Nanobody mutations against a Eubacteriales Hpt domain

A helical phenylalanine, with leucine, valine and cysteine side chains nearby, marked the nanobody's site on the target, an Hpt domain-containing protein from Eubacteriales. Several aspartates bordered this nonpolar patch. Every structure and outcome here came from comparing computed models, and none was measured.

Target sequence: MNRNDALRAYGVNLNEVMERFINDEALYYDCLNAFIDDPSFYGLHDAILAKEYETAFHHAHTLKGVASNLGLSPLLTAVADIVEPLRKHDYSNLEQQYDAVRTEREKLQQILAG

Starting nanobody: QVQLVEYGGGSVQAGGYLRLSCVASGSIFNFLFMGWYRQAPGKERELVASIVTGRPPRYADSVKGRFTISRDNAKNTVYLQMNSLKPEDTAVYYCAAWDKHSDEPFYWGQGTQVTVSS

Co-folded model of the target and the binder:
């Protein structure tokens, strides 16, 4: 399965995304590869562990914006599911919510590695 | 709101050089992408050079070896060094950037004219 087919199976609408990226597929993949290594993934977890919840919210909000622009719908859902509890100061399930984000990132890492 | 302003355009003779700069302003940003596009009369806008954080620079084939893109993150500035200019490089040059903290994937400058006389 080629990389584009793997992204479609993951849930990316590549036609919509390519219009946003001016049909520059190389640019899209460069941005996607850079994003999957973005420090905000580790910053989110570190902030949760340190109970620095405003910092955690900012990292999660950054991840949400980029995931949306790259069309990464399953990751976007997982990030949105931690952003709202953080906004509401509901910290009761953050480890499980973070684990969902980590899982989606790992799926994307496998797609980009293959 | 990000604003991009291009500087350094102008007129030169073929074989000459120019250095363009693009300064991002507004708020403090962490750009995933910064780059240069150009549009000649009657043509579509095309990539000239781009930098994505953590990736090697990318260039259009028509400018490889003559143009160099570089980035100063402390100044939120991207540069385009244009050497060995040719008349076919005549175009409006646009800066583009993606601030990863923004809902918009790309911001565009107003453009700067580059004219290369034979």

Residues were numbered sequentially along each chain, without an antibody scheme, and all mutations were in the binder. In the starting model, binder CDR3 lay over target F21 and its neighbours, while CDR1 and CDR2 met the helix bearing target L27, D30 and C31. Binder framework residues Y37 and W108 rested against target loop residue I22.

Candidate 1. F33S with R58K was flagged as probably far looser in predicted binding than the starting design. Binder F33 in CDR1 had rested on target L27, and binder R58 in CDR2 had formed a salt bridge with target D24 while touching A26. The mutant could not be placed reliably, so its contacts were unknown and neither mutation could be singled out. Both were dropped.

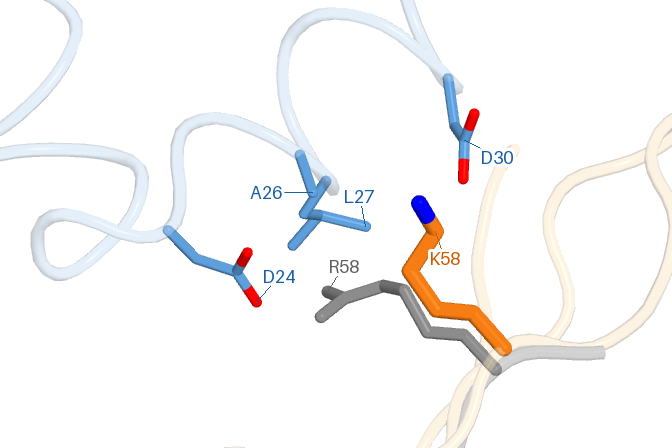
Binder R58K is shown near target D24, A26, L27 and D30, with the old side chain gray, the new one orange and target residues blue. Only one of the repeated predictions is pictured each time, with dashes for its possible hydrogen bonds; a bond that most other predictions lack is treated as absent in the text.

Candidate 2. With W98S and P105H in CDR3, the binder was predicted to bind worse. Binder W98 had spanned target F21, C31, V66, N69 and L70, whereas serine only grazed N69. Binder H105 kept the proline's contact with target R20 but lost N69. Removing the broad indole ring from a mostly nonpolar surface was a likely cost, although the pairing left that unproven. Neither mutation was kept.

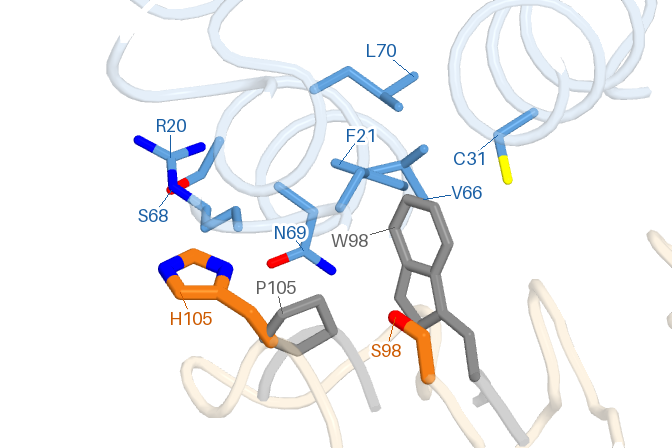
Binder W98S and P105H are shown with target R20, F21, C31, V66, N69 and L70.

Candidate 3. For the K100R and P105A variant, the modelled interface was weaker. Arginine at binder position 100, in CDR3, preserved the salt bridge to target D38 but lost the lysine's packing against target T62. Binder A105 still met target R20 and N69. Conserving the charge was thus insufficient in this pair, perhaps because arginine fitted less well or because alanine loosened the loop. The starting design stayed.

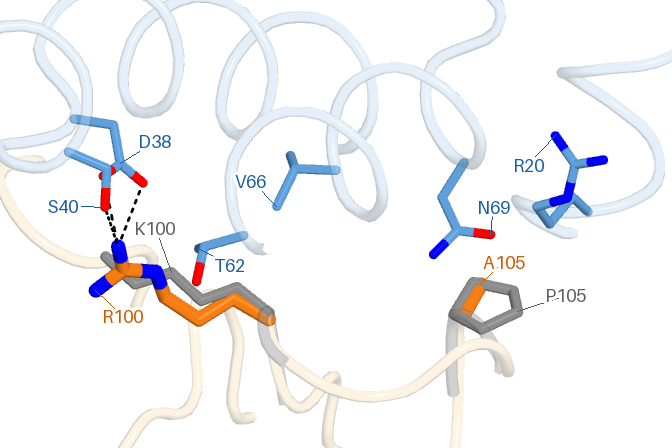
Binder K100R and P105A are shown with target R20, D38, T62, V66 and N69.

Candidate 4. F33M was logged with predicted affinity about unchanged. Methionine lay against target L27 as phenylalanine had, suggesting that a long, flexible nonpolar chain could stand in for the ring. Elsewhere, binder Y37 gained a hydrogen bond to target D24 and binder R58 a salt bridge to target D30, with no evident net benefit. The mutation was not carried forward.

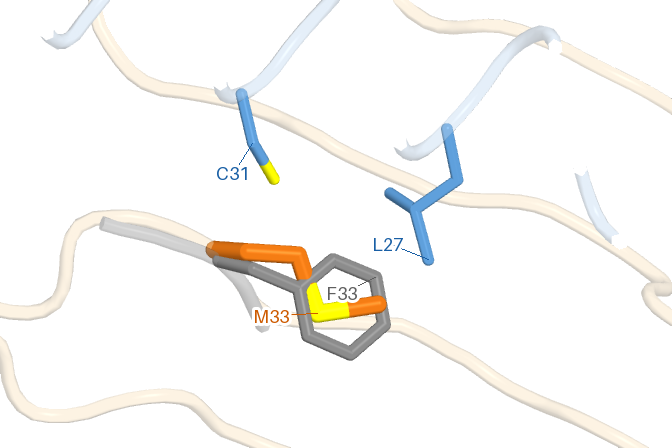
Binder F33M is shown with target L27 and C31.

Candidate 5. H101D with S102G was flagged as probably indistinguishable from the starting design in predicted binding. In CDR3, binder D101 kept the histidine's hydrogen bond to target T62 but not its packing, and glycine gave up the serine's faint touch on target N69. The hydrogen bond may have mattered more than the ring, though a new salt bridge from binder R58 to target D30 could have offset a loss. The pair was set aside.

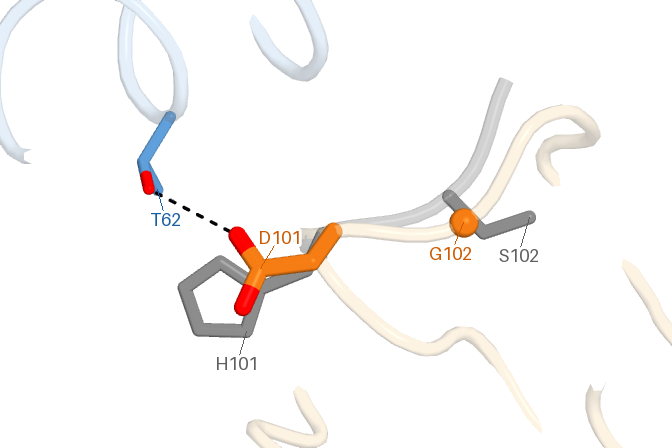
Binder H101D and S102G are shown with target T62.

Candidate 6. With P105L in place, the binder was predicted to bind better. Leucine retained this CDR3 position's contacts with target R20 and N69 and also reached target F21, while binder F106 gained contact with target I22. The longer branched side chain plausibly covered aromatic surface that proline's compact ring had left open. This candidate became the best design so far.

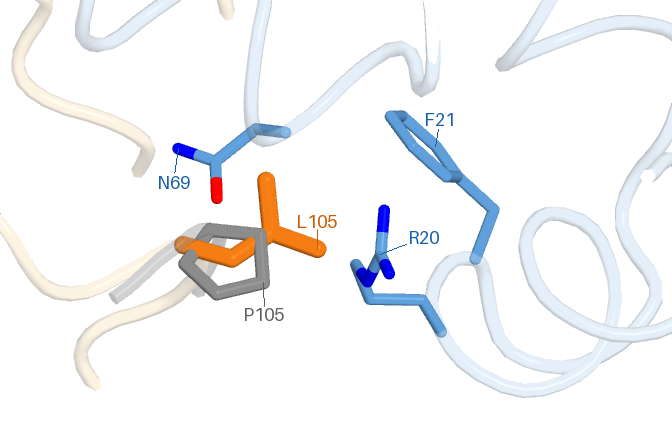
Binder P105L is shown with target R20, F21 and N69.

Candidate 7. For the T53I and D103G variant, modelled binding was about the same as for the best design so far. Binder position 53 in CDR2 only brushed target A34, before and after, and position 103 in CDR3 stayed just as marginal against target N69. Both seemed to lie at the rim, where added bulk or a lost charge had little to act on. Neither mutation was kept.

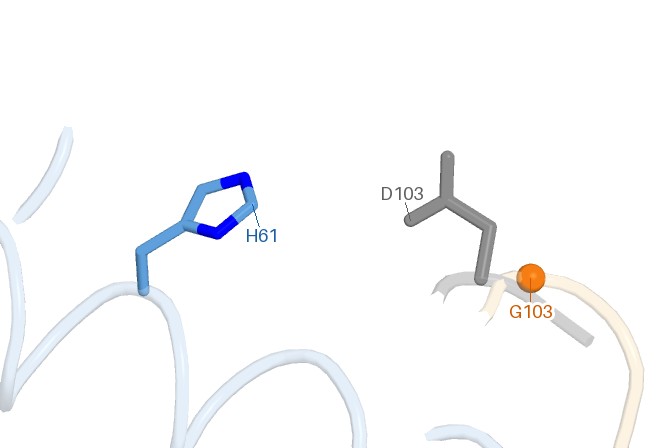
Binder D103G is shown with target H61.

Candidate 8. T53I alone was logged with predicted affinity maintained. Replacing threonine's hydroxyl with more hydrocarbon left the contact with target A34 slight, and binder K100 lost its packing against target V66 without a clear penalty. Read alongside candidate 7, this suggested that T53I and D103G were each close to neutral. Binder T53 stayed.

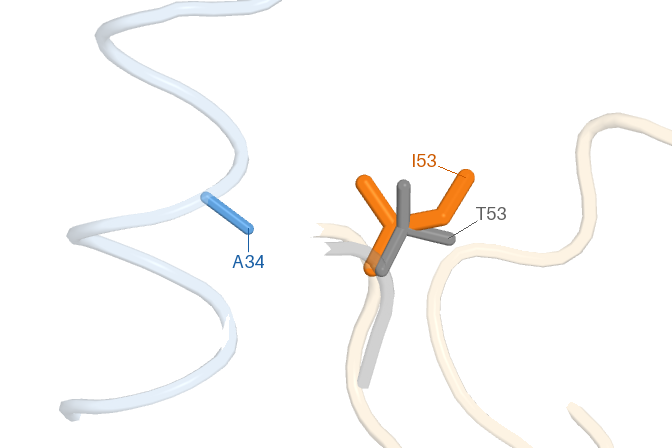
Binder T53I is shown with target A34.

Candidate 9. W98H with K100L was flagged as probably far looser in the model than the best design so far. Histidine only skimmed target F21 and C31, leaving most of the tryptophan's footprint empty. Binder L100 touched target V66 and made a backbone hydrogen bond to N69, but could not pair with the charge of target D38. Binder H101 also lost its hydrogen bond to target T62, and binder L105 its contact with target F21. Nonpolar and polar losses came together, so the cost could not be divided. Both mutations were dropped.

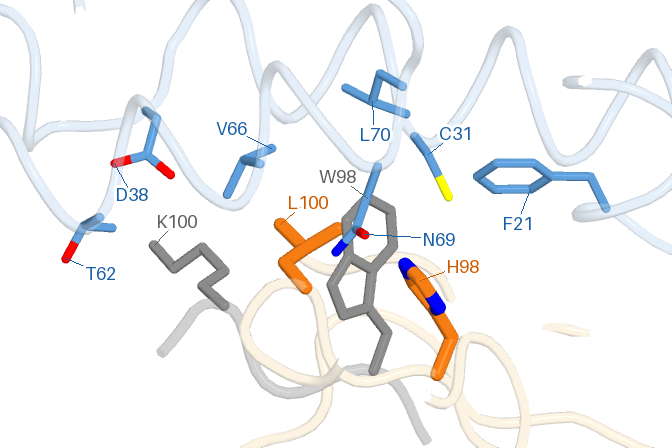
Binder K100L and W98H are shown with target F21, C31, D38, T62, V66 and N69.

Candidate 10. With R55L in CDR2, the binder was expected to bind worse. Arginine had formed a salt bridge with target D30 and leaned on N33, whereas leucine simply lay against D30. A purely nonpolar side chain beside a carboxylate offers no hydrogen bond to replace the water it displaces, which may have explained the decline. The mutation was not kept.

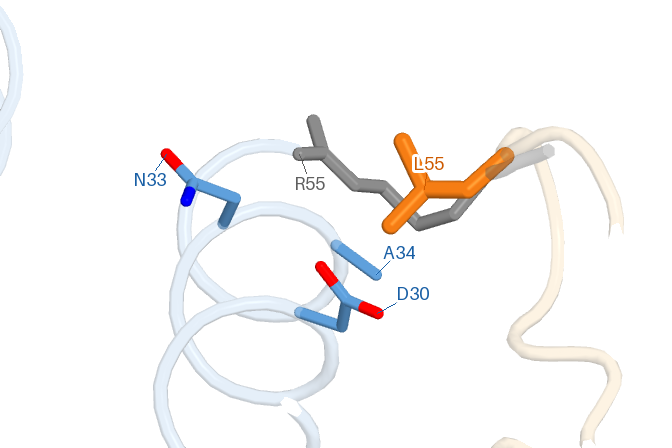
Binder R55L is shown with target D30, N33 and A34.

Candidate 11. For the R58K and D103N variant, the computed interface was far weaker. Binder R58 had bridged to target D24 and rested on A26, but lysine made only glancing contact with target A26 and D30. Binder position 103 traded a faint touch on target N69 for one on H61. Since that position had tolerated glycine, R58K was the likelier cause, perhaps because lysine lacks arginine's reach and broad hydrogen-bonding group. Neither mutation was retained.

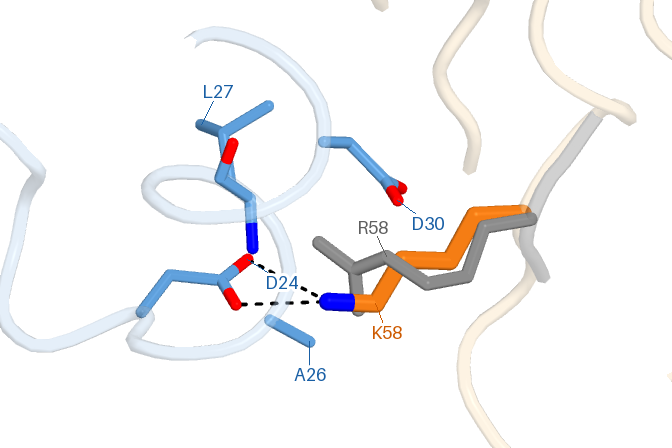
Binder R58K is shown with target D24, A26, L27 and D30.

Candidate 12. R55Q with P57I was logged with predicted affinity improved. Binder Q55 lay against target D30 without the former salt bridge, and binder position 57, also in CDR2, had no persistent target contact as either residue. The contacts did not explain the gain. A polar amide may have suited the aspartate better than leucine had, or replacing proline may have let the loop settle differently. Both mutations joined P105L in the best design so far.

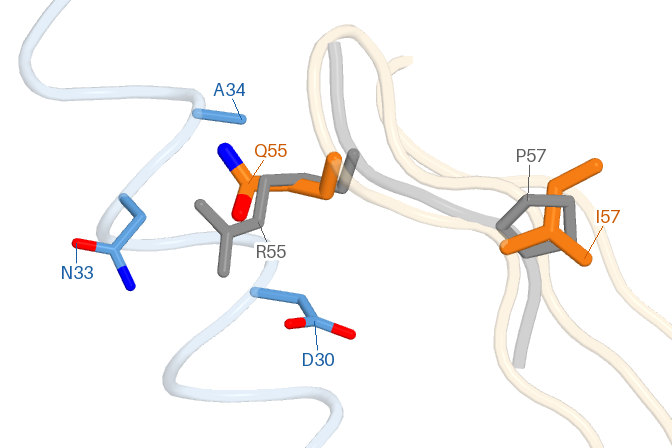
Binder R55Q and P57I are shown with target D30, N33 and A34.

Candidate 13. T53L with Q55H was flagged as probably much looser in predicted binding. Binder L53 still only grazed target A34. Binder H55 left target D30 for N33 and A34, making a hydrogen bond to the A34 backbone. The earlier tolerance of isoleucine at position 53 pointed toward the histidine and its shift along the helix, though leucine was never tested alone there. The pair was dropped.

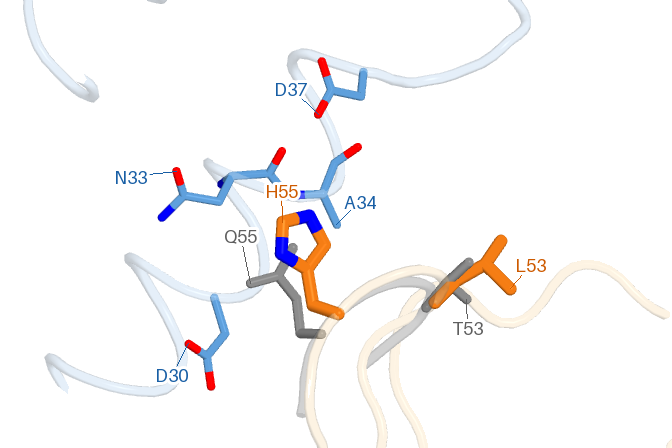
Binder Q55H and T53L are shown with target D30, N33, A34 and D37.

Candidate 14. With W98L and F106A in CDR3, the binder was predicted to bind far worse. Of the tryptophan's partners, leucine kept only target N69. Binder F106 had covered target F21 and L27, while alanine made no lasting contact. Both replacements were nonpolar, so the result suggested that this patch needed size and shape as well as hydrophobicity. Neither was kept.

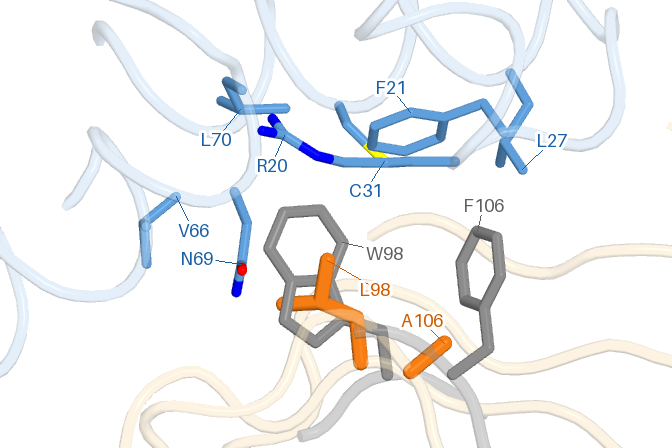
Binder W98L and F106A are shown with target F21, L27, C31, V66, N69 and L70.

Candidate 15. For the V52I and R58T variant, modelled binding was far worse. Binder I52 in CDR2 met target D30 and C31 just as valine had. In the best design so far, binder R58 formed salt bridges with target D24 and D30 and touched A26, whereas the short, neutral threonine scarcely reached D30. Lost charge pairing was the more visible explanation, but crowding by isoleucine could not be excluded. Both mutations were dropped.

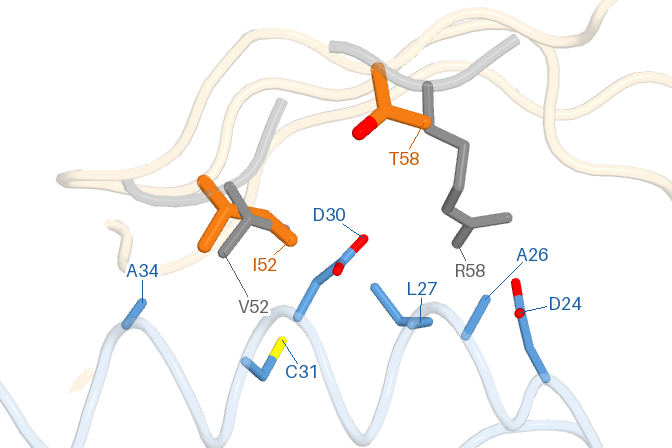
Binder V52I and R58T are shown with target D24, A26, D30 and C31.

Candidate 16. F33A with R58G was logged with predicted affinity sharply reduced. Binder A33 lost target L27 and only brushed C31, while glycine at binder position 58 gave up target D24, A26 and D30. Binder Y37 also lost its hydrogen bond to target D24. Shortening both side chains apparently stripped nonpolar cover and charge pairing from the same stretch of target. The best design so far was unchanged.

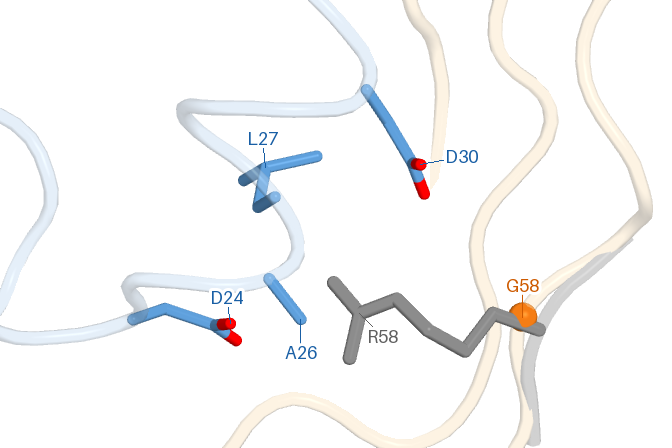
Binder R58G is shown with target D24, A26, L27 and D30.

Candidate 17. F106V was flagged as probably far looser in the model. The binder's phenylalanine had lain against target F21 and L27, but valine reached neither and only skimmed R20. This single mutation isolated the importance of position 106, where a short branched side chain seemed unable to span the space filled by an aromatic ring. Binder F106 stayed.

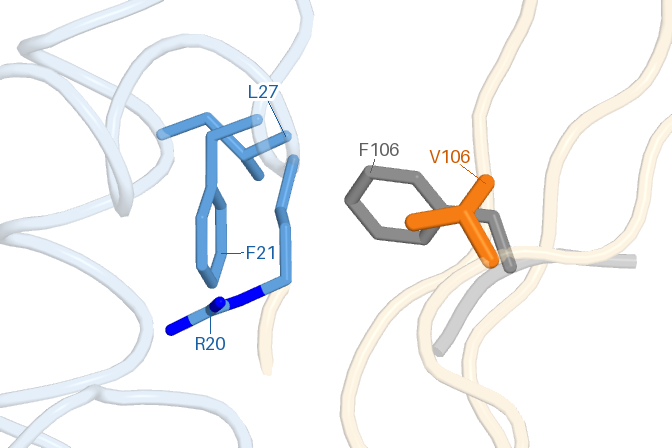
Binder F106V is shown with target R20, F21 and L27.

Candidate 18. With F29S in CDR1, the binder was predicted to bind better. Neither residue at this position made a stable target contact. Elsewhere, binder R58 settled against target D30 and left D24 and A26, and binder Y37 lost its hydrogen bond to target D24. These shifts did not account for the gain, and an indirect effect on loop shape was only a possibility. F29S was carried into the best design so far.

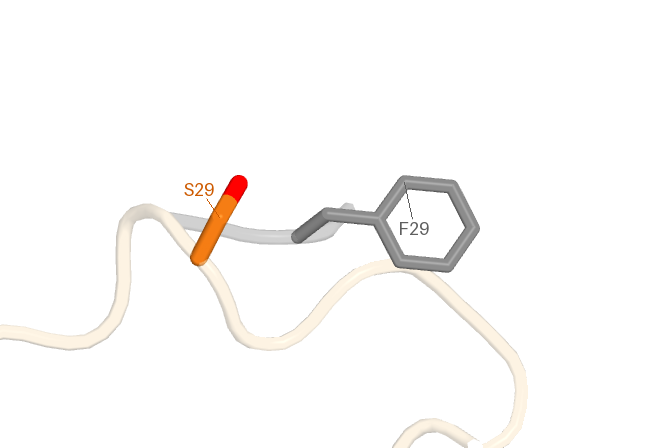
Binder F29S is shown with the old binder laid onto the new pose and no target residue close enough to draw.

Candidate 19. For the F33L variant, the computed interface was weaker. Leucine still met target L27, while binder R58 regained target D24 and A26 and lost its packing against D30. The contacts gave no clear cause. Because methionine had been tolerated in an earlier background, leucine's shorter, branched shape seemed a likelier problem than the missing ring. The mutation was dropped.

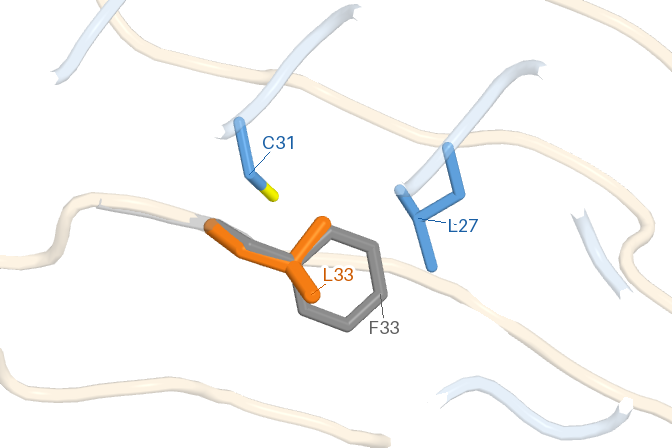
Binder F33L is shown with target L27 and C31.

The best design overall was candidate 18, carrying F29S, R55Q, P57I and P105L. Its predicted binding was far better than that of the starting nanobody, and its interface was modelled with confidence.

Final nanobody: QVQLVEYGGGSVQAGGYLRLSCVASGSISNFLFMGWYRQAPGKERELVASIVTGQPIRYADSVKGRFTISRDNAKNTVYLQMNSLKPEDTAVYYCAAWDKHSDELFYWGQGTQVTVSS

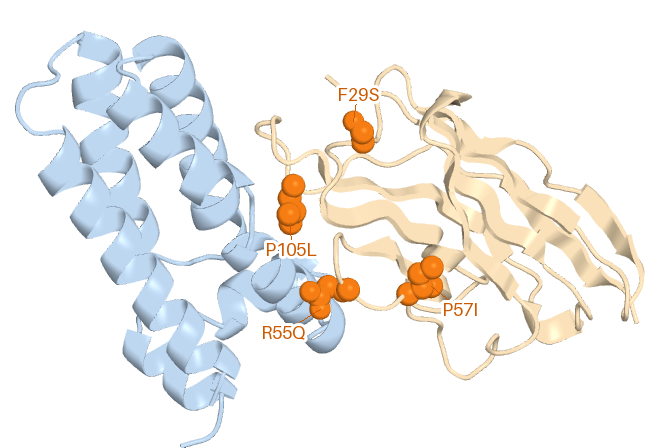
The whole final complex is shown with the target pale blue, the binder pale orange and the side chains that differ from the start as orange spheres.

The predictions favored broad nonpolar cover around target F21. Binder W98 spread from that ring to target C31, V66, N69 and L70, with binder F106 and L105 also against F21. Single mutations supported phenylalanine at 106 and leucine at 105, while the case for tryptophan rested on paired mutations that all fared worse. Nearby, target L27 was suited by phenylalanine or methionine at binder position 33. Binder V52 against target D30 and C31, framework L47 against target L27, and framework Y37 and W108 against target I22 completed the packing.

At the polar border, the favored design placed binder R58 against target D30, binder K100 against target D38, and a hydrogen-bonding side chain at binder position 101 against target T62. Every candidate that replaced R58 fared far worse, although each carried a second mutation. Glutamine at binder position 55 was favored together with isoleucine at 57, as was serine at 29, away from direct contact. The predictions argued against leucine at binder positions 33 or 55, against treating lysine and arginine as interchangeable, and above all against shrinking W98, F106 or R58.